Engineer: The target is an ankyrin repeat-containing domain from Stramenopiles: MDGAAREGHLEVVNWLHKHRNVGCTTSAMDWAARNGHLHVVEWLHANRTEGCTTWAMDWAALGGHLDIVKWLHENRSEGCLDNAMDNAAKNGHLHIIKWLHANRTEGCTVNAMSEAAANGHLGVIRWLLSNRREGSTSVALWWALMRNHLGVVLFLHTHRS

The starting design is a 63-residue minibinder: MSPEERAAVRALLIAVRALFSEEDEFNKRYPEEATRGNPDPLYEGEYELAFRVLDRRIAEYGQ

Folding the sequences together gives this model.
């Protein structure tokens, strides 16, 4: 059941639920959230009791799935960690970063800015510098240099002071 | 890339090279201060890599 949920195969998930004595784990909802399968997340919530972990929201943020982040916030209690904003920053999902900043309290770590820099997400870096305090511009600059993101290098150098 | 753009990139890389050199010197002179404000211990060991990359790219943009 976990694998079918992960891949978004709701018909298979439902069939296994009805016709097999096969359990699932929290991995079903966690992976469905990561892979953007809101209908599977909703079904598991309504029809199973295993639930999810903090990884569901953390990984939905990584995957860029704001609809699932919002749904988990409104309908589940497991929450997230500061990994959610770090993950959104890593993959350039600024709209999720803004939503987490406004609606959650977990914040981020220094990894948000350094991961955004390593992956060339200038819009995320600009927003984090203006709205958060956790980042190190020297560490972010090092990663942008190593990954050859010269636009990010220029931005961080000219705006660090 | 225009000659003006190449020169600007080269100047940027030279400025970053100087910045990392000063950070490296500061961290070696005041190791207690460096660890207090720097949460990534791998960063302290990577200046030599950064210098090699910067020196290579500065030379490339000077051609």
């Amino acid at each position: 059941m976990d694998g079918a949920a992960r891949e978004g195969h709701l018909e298979v998930v439902n069939w296994l639920h009805k016709h097999r004595n096969v359990g699932c784990t929290t991995s079903a909802m966690d992976w469905a959230a990561r892979n953007g399968h809101l209908h599977v997340v909703e079904w598991l919530h309504a029809n199973r009791t295993e639930g999810c972990t903090t990884w569901a929201m953390d990984w939905a943020a990584l995957g860029g799935h704001l609809d699932i982040v919002k749904w988990l916030h409104e309908n589940r209690s497991e929450g997230c960690l500061d990994n959610a904003m770090d993950n959104a920053a890593k993959n350039g999902h600024l709209h999720i970063i803004k939503w987490l900043h406004a609606n959650r309290t977990e914040g981020c770590t220094v990894n948000a800015m350094s991961e955004a820099a390593a992956n060339g997400h200038l819009g995320v870096i600009r927003w984090l510098l203006s709205n958060r305090r956790e980042g190190s511009t020297s560490v972010a600059l090092w990663w942008a240099l190593m990954r050859n993101h010269l636009g990010v290098v220029l931005f961080l150098h000219t705006h660090r002071s | 890339m225009s000659p003006e753009e190449r020169a600007a990139v080269r100047a940027l890389l030279i400025a970053v090279r100087a910045l990392f050199s000063e950070e490296d010197e500061f961290n070696k002179r005041y190791p207690e201060e460096a660890t207090r404000g720097n949460p990534d211990p791998l960063y302290e060991g990577e200046y030599e890599l950064a210098f090699r990359v910067l020196d290579r790219r500065i030379a490339e943009y000077g051609q």

Where do they meet?

Analyst: The binder's first and third helices cover a largely hydrophobic target patch including Leu141, Trp142, Leu145 and Met146, with His157 and Arg160 alongside. A binder loop reaches Val110, Ser138 and Val139. Every residue we name above 100 is the target's; the rest are the binder's. The structures and binding changes all come from a model's predictions of the interface, not from measurements.

Engineer: The first step is Leu54→Phe, at a leucine resting against Leu145. Does it leave affinity intact?

Analyst: No, predicted affinity drops sharply. The model cannot place the binder reliably, perhaps because the ring is too bulky here.

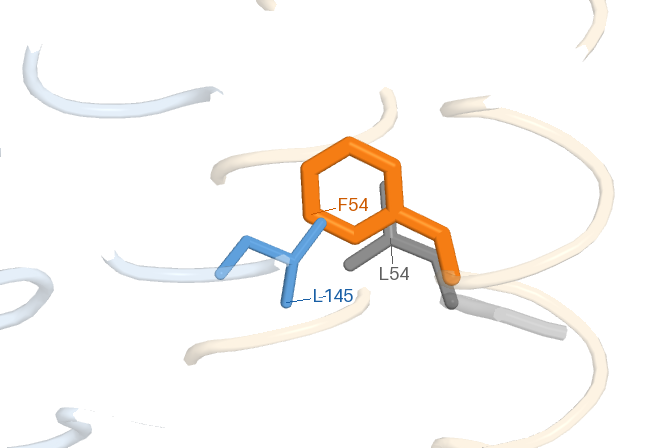
Leu54→Phe beside Leu145, with the old side chain gray, the new one orange and the target blue. Each close-up shows one of several predicted models, with close polar atoms joined by dashes; some don't hold up in repeat predictions, and the text doesn't count them.

Engineer: Ser21 has no steady target contact. Is Ser21→Thr an upgrade or a downgrade?

Analyst: A large predicted upgrade, making it the current lead. Thr21 has no steady contact either, but Leu42 in the loop gains one with Val139, so the benefit may be indirect.

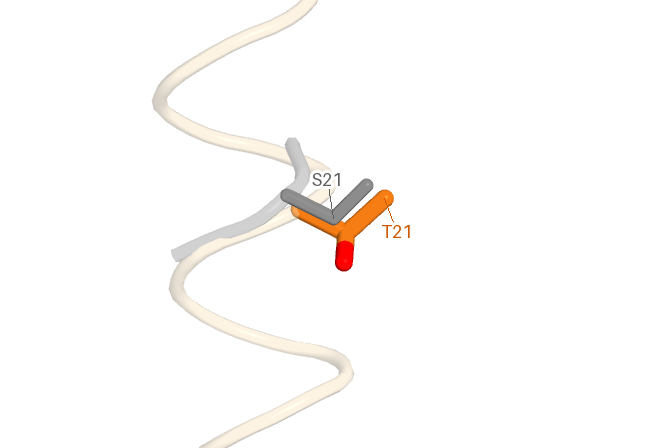
Ser21→Thr, with no target residue close enough to draw.

Engineer: Leu42 now lies against Ser138, Val139 and Trp142. Would Leu42→Ile be preferred over the current lead?

Analyst: No, the lead is predicted to bind far better. Isoleucine touches the same residues, so the contacts don't explain the loss.

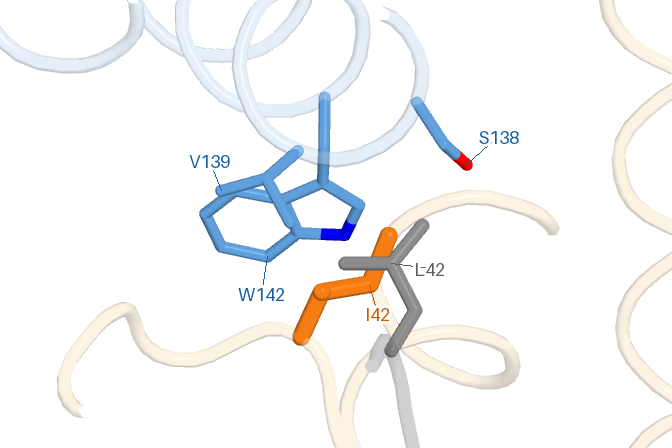
Leu42→Ile with target Ser138, Val139 and Trp142.

Engineer: Val16 touches His157, while Glu46 lies against Trp142 and makes a backbone hydrogen bond to it. How would Val16→Asn with Glu46→Gln change the interaction?

Analyst: They would weaken it greatly in the model, leaving no dependable binding arrangement. A polar asparagine may suit the first helix's hydrophobic face poorly, though either replacement could be responsible.

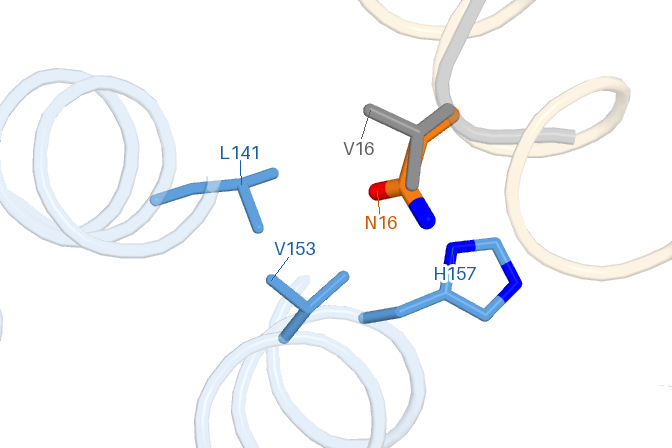
Val16→Asn with target Leu141, Val153 and His157.

Engineer: Ala15 grazes His157, and Leu42 meets Ser138, Val139 and Trp142. Does Ala15→Glu with Leu42→Phe give better affinity than the current lead has?

Analyst: No, far poorer predicted affinity. Glu15 rests against His157 and hydrogen-bonds to it, but Phe42 loses steady contact. The lost loop packing may outweigh the new bond.

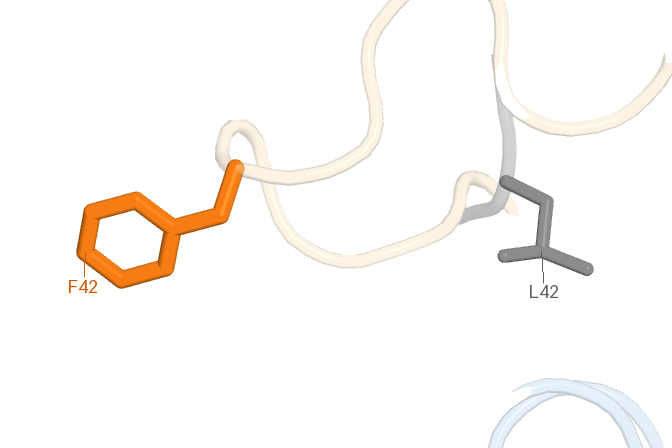
Leu42→Phe, with the old binder laid onto the new pose and no target residue near enough to draw.

Engineer: Asp40, in the loop, touches Val110. Does Asp40→Glu leave affinity intact?

Analyst: Yes, predicted affinity is about the same, and the lead keeps Asp40. Glutamate retains both the charge and the Val110 contact, which probably explains the tolerance.

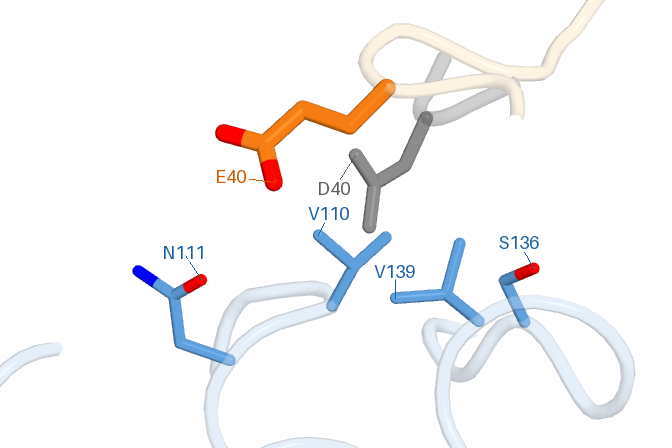
Asp40→Glu with target Val110, Asn111, Ser136 and Val139.

Engineer: Leu12 nestles against Val153, Leu154 and His157, and Leu42 against Ser138, Val139 and Trp142. Is Leu12→Ala with Leu42→Thr an upgrade or a downgrade?

Analyst: A large predicted downgrade, with no convincing placement of the binder. Both replacements remove hydrophobic surface, which probably costs packing, but their effects can't be separated.

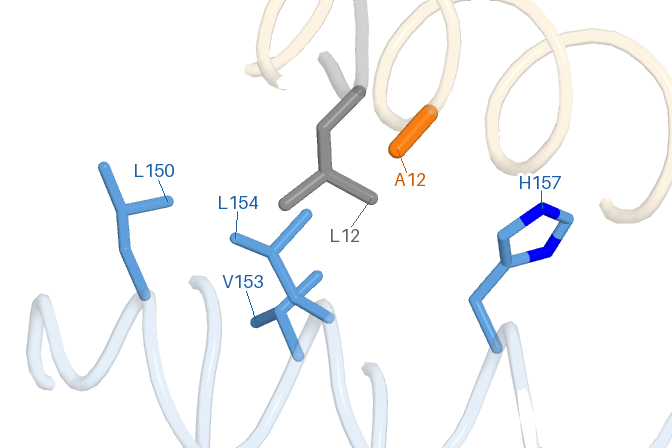
Leu12→Ala with target Leu150, Val153, Leu154 and His157.

Engineer: Glu46, on the third helix, holds Trp142 through packing and a backbone hydrogen bond. Would Glu46→Asp be preferred?

Analyst: No, the current lead is expected to bind far better. Asp46 only skims Trp142, and Leu42 loses its contacts while Tyr43 takes over at Val139 and Trp142. In this sequence, the shorter side chain may shift how the neighboring loop sits.

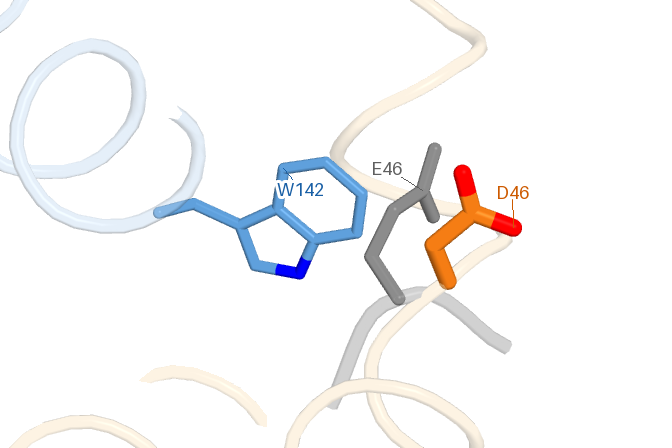
Glu46→Asp with target Trp142.

Engineer: Ala15 brushes His157, and Leu19 leans on Arg160. How would Ala15→Glu with Leu19→Asn change the interaction?

Analyst: They are predicted to weaken it. Glu15 hydrogen-bonds to His157, but Asn19 leaves Arg160 and only grazes His157. Val9 gains contact with Leu154 and Tyr61 with Leu150, while Leu12 loses Val153, Leu42 loses Ser138, and Arg57 loses its bond to the Leu145 backbone. The binder seems to settle into a poorer fit.

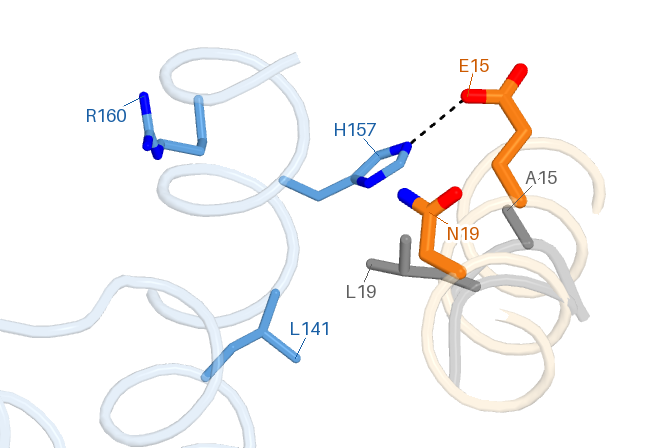
Leu19→Asn and Ala15→Glu with target Leu141, His157 and Arg160.

Engineer: Take Leu19 against Arg160 again, and Glu46 against Trp142. Does Leu19→Glu with Glu46→Asp give better affinity?

Analyst: Yes, better predicted affinity, and both join Thr21 in the current lead. Glu19 forms a salt bridge with Arg160 and a hydrogen bond to His157, while Asp46 now keeps the packing and backbone bond to Trp142. Since Asp46 alone does harm, the likely difference is glutamate's negative charge meeting the arginine, though Glu19 is never tried alone.

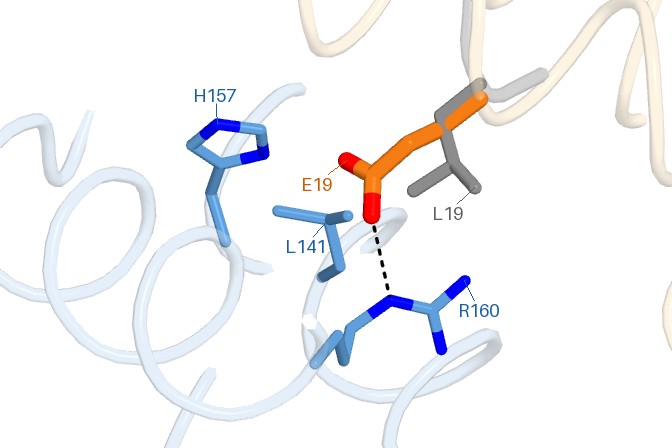
Leu19→Glu with target Leu141, His157 and Arg160.

Engineer: Glu19 now links His157 and Arg160, and Leu49 covers Trp142 and Met146. Does Glu19→Asp with Leu49→Glu leave affinity intact?

Analyst: No, computed affinity falls steeply, and the binder's position becomes uncertain. Aspartate may be too short to reach its partners, or a charge may be costly against tryptophan and methionine, or both.

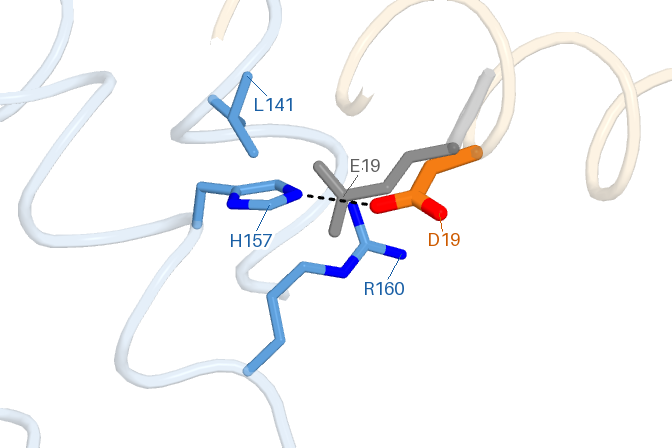
Glu19→Asp with target Leu141, His157 and Arg160.

Engineer: Val9, early in the first helix, touches Leu150. Is Val9→Ile an upgrade or a downgrade?

Analyst: A large downgrade in the prediction. Ile9 hardly meets Leu150, Asp46 lets go of Trp142, and Asp40 replaces Leu42 against Val139. The extra bulk may tilt the binder, disturbing distant contacts.

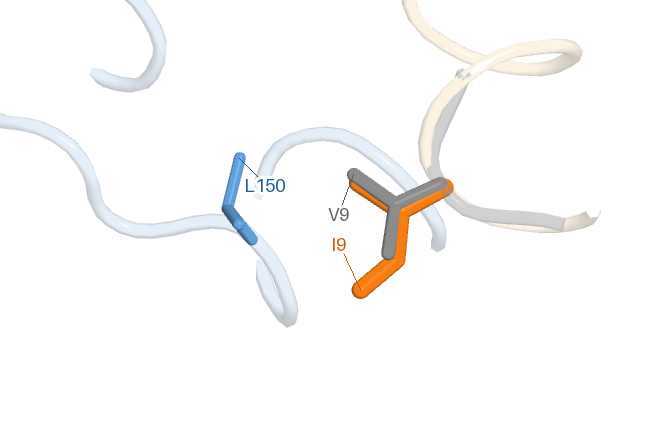
Val9→Ile with target Leu150.

Engineer: Leu42 and Leu49 share Trp142, the former also touching Ser138 and Val139, the latter Met146. Would Leu42→Ile with Leu49→Ala be preferred?

Analyst: No, the current lead binds far better in the model. Ile42 has no lasting contact, and Ala49 scarcely reaches Trp142. Ile42 is harmful alone in an earlier step, so alanine's share is unclear.

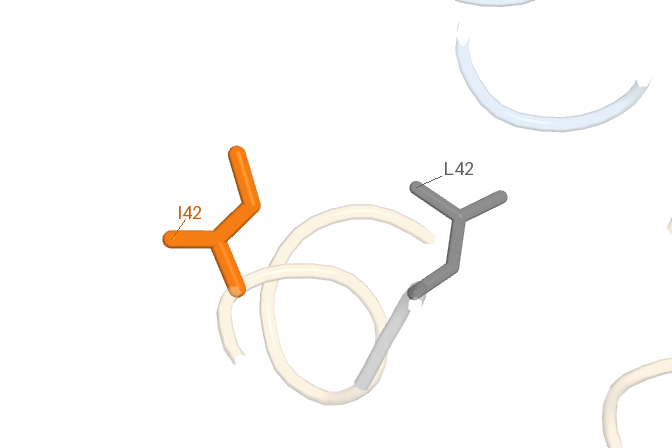
Leu42→Ile, with the old binder laid onto the new pose and no target residue within drawing range.

Engineer: Asp46 holds Trp142, while Ala50 lightly touches Trp142, Leu145 and Met146. How would Asp46→Leu with Ala50→Leu change the interaction?

Analyst: They would weaken the predicted interaction greatly, and no reliable complex emerges. Position 50 may lack room for leucine despite its hydrophobic surroundings, though the replacement at 46 could also be responsible.

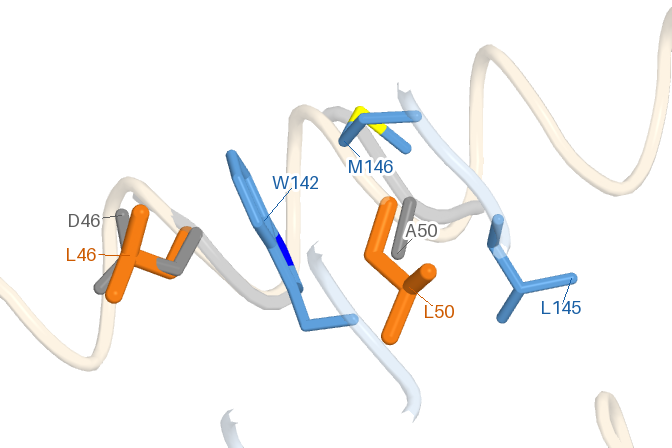
Ala50→Leu and Asp46→Leu with target Trp142, Leu145 and Met146.

Engineer: Leu12 meets Val153, Leu154 and His157, and Phe20 sits against Leu141 and Trp142. Does Leu12→Pro with Phe20→Tyr give better affinity?

Analyst: No, far poorer computed affinity. Pro12 loses Val153, and Tyr20 trades its packing for hydrogen bonding to the target backbone at Ser138 and Trp142. Arg57 loses its Leu145 bond and its packing against Asn148. Proline may distort the helix, and the hydroxyl may displace the ring.

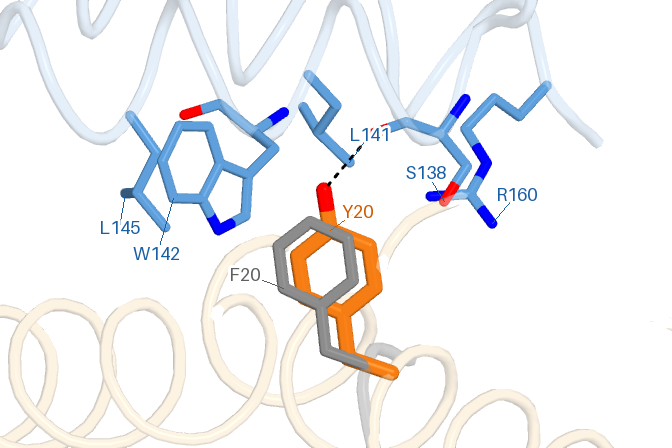
Phe20→Tyr with target Ser138, Leu141, Trp142, Leu145 and Arg160.

Engineer: Gly62, at the end of the third helix, has no steady target contact. Does Gly62→Ala leave affinity intact?

Analyst: No, predicted affinity drops a long way. Ala62 makes no steady contact either; elsewhere, Val53 loses Leu145 and Asp40 gains Val139. Those shifts don't clearly explain so large a loss.

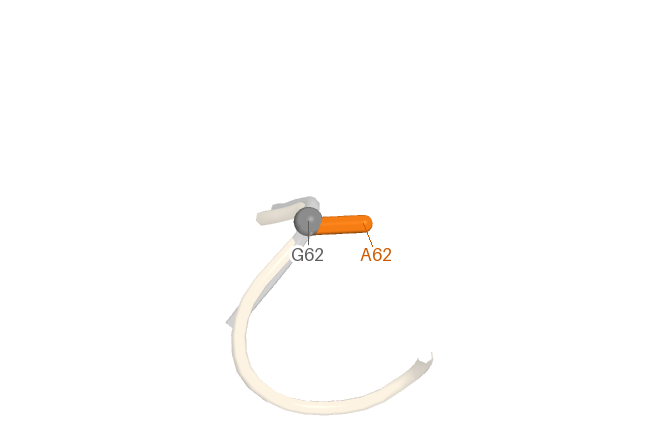
Gly62→Ala, with no target residue close enough to draw.

Engineer: Asp24, on the first helix, also lacks a steady target partner. Is Asp24→Leu with Gly62→Ala an upgrade or a downgrade?

Analyst: A predicted upgrade, and both enter the current lead. Neither residue steadily touches the target, and Val53 again loses Leu145, so the contacts offer no explanation. Since Ala62 alone is harmful, Leu24 seems to make the difference in this pairing, perhaps because leucine favors a helix more than aspartate does.

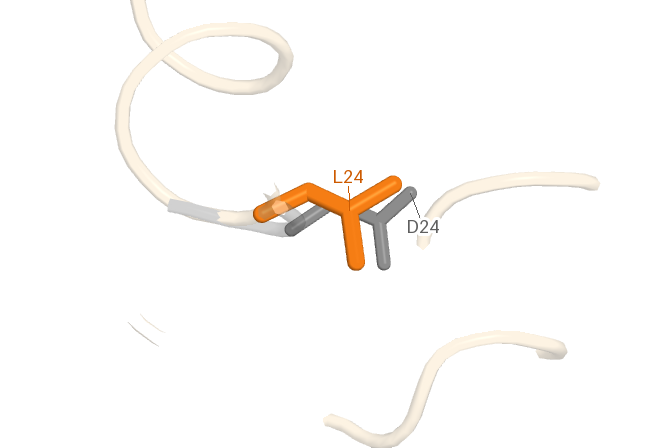
Asp24→Leu, with no target residue near enough to draw.

Engineer: Which design comes out best overall?

Analyst: The one carrying Leu19→Glu, Ser21→Thr, Asp24→Leu, Glu46→Asp and Gly62→Ala. It is predicted to bind far better than the start, with a confidently modelled interface. Its sequence is: MSPEERAAVRALLIAVRAEFTEELEFNKRYPEEATRGNPDPLYEGDYELAFRVLDRRIAEYAQ

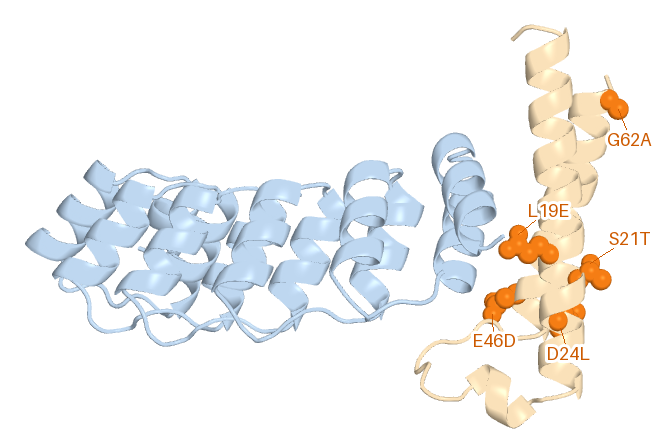
The final complex, with the target pale blue, the binder pale orange and the side chains that differ from the start as orange spheres.

Engineer: So what does this target want from a binder?

Analyst: The predictions favor closely fitted hydrophobic side chains with polar partners alongside. On the first helix, Val9 meets Leu150, Leu12 meets Val153 and Leu154, and Val16 and Phe20 cover Leu141. Trp142 is the hub, surrounded by Phe20, Leu42, Asp46 and Leu49. Along the third helix, Leu49 and Val53 cover Met146, and Leu54 meets Leu145.

For polar contacts, they favor glutamates at 19 and 23 facing Arg160, with Glu19 also reaching His157, and Arg57 hydrogen-bonding to Asn148 and the Leu145 backbone. Thr21 helps without steady contact, as Leu24 appears to alongside Ala62.

They disfavor extra bulk at 9 and 54, and even isoleucine in place of Leu42. Paired replacements also caution against shrinking Leu12 or Leu49, putting polar groups at 16, 20 or 49, enlarging Ala50, or placing proline in the first helix. Finally, Asp46 and Ala62 should not be copied on their own: each lowers predicted binding alone and appears in an improvement only with its companion replacement.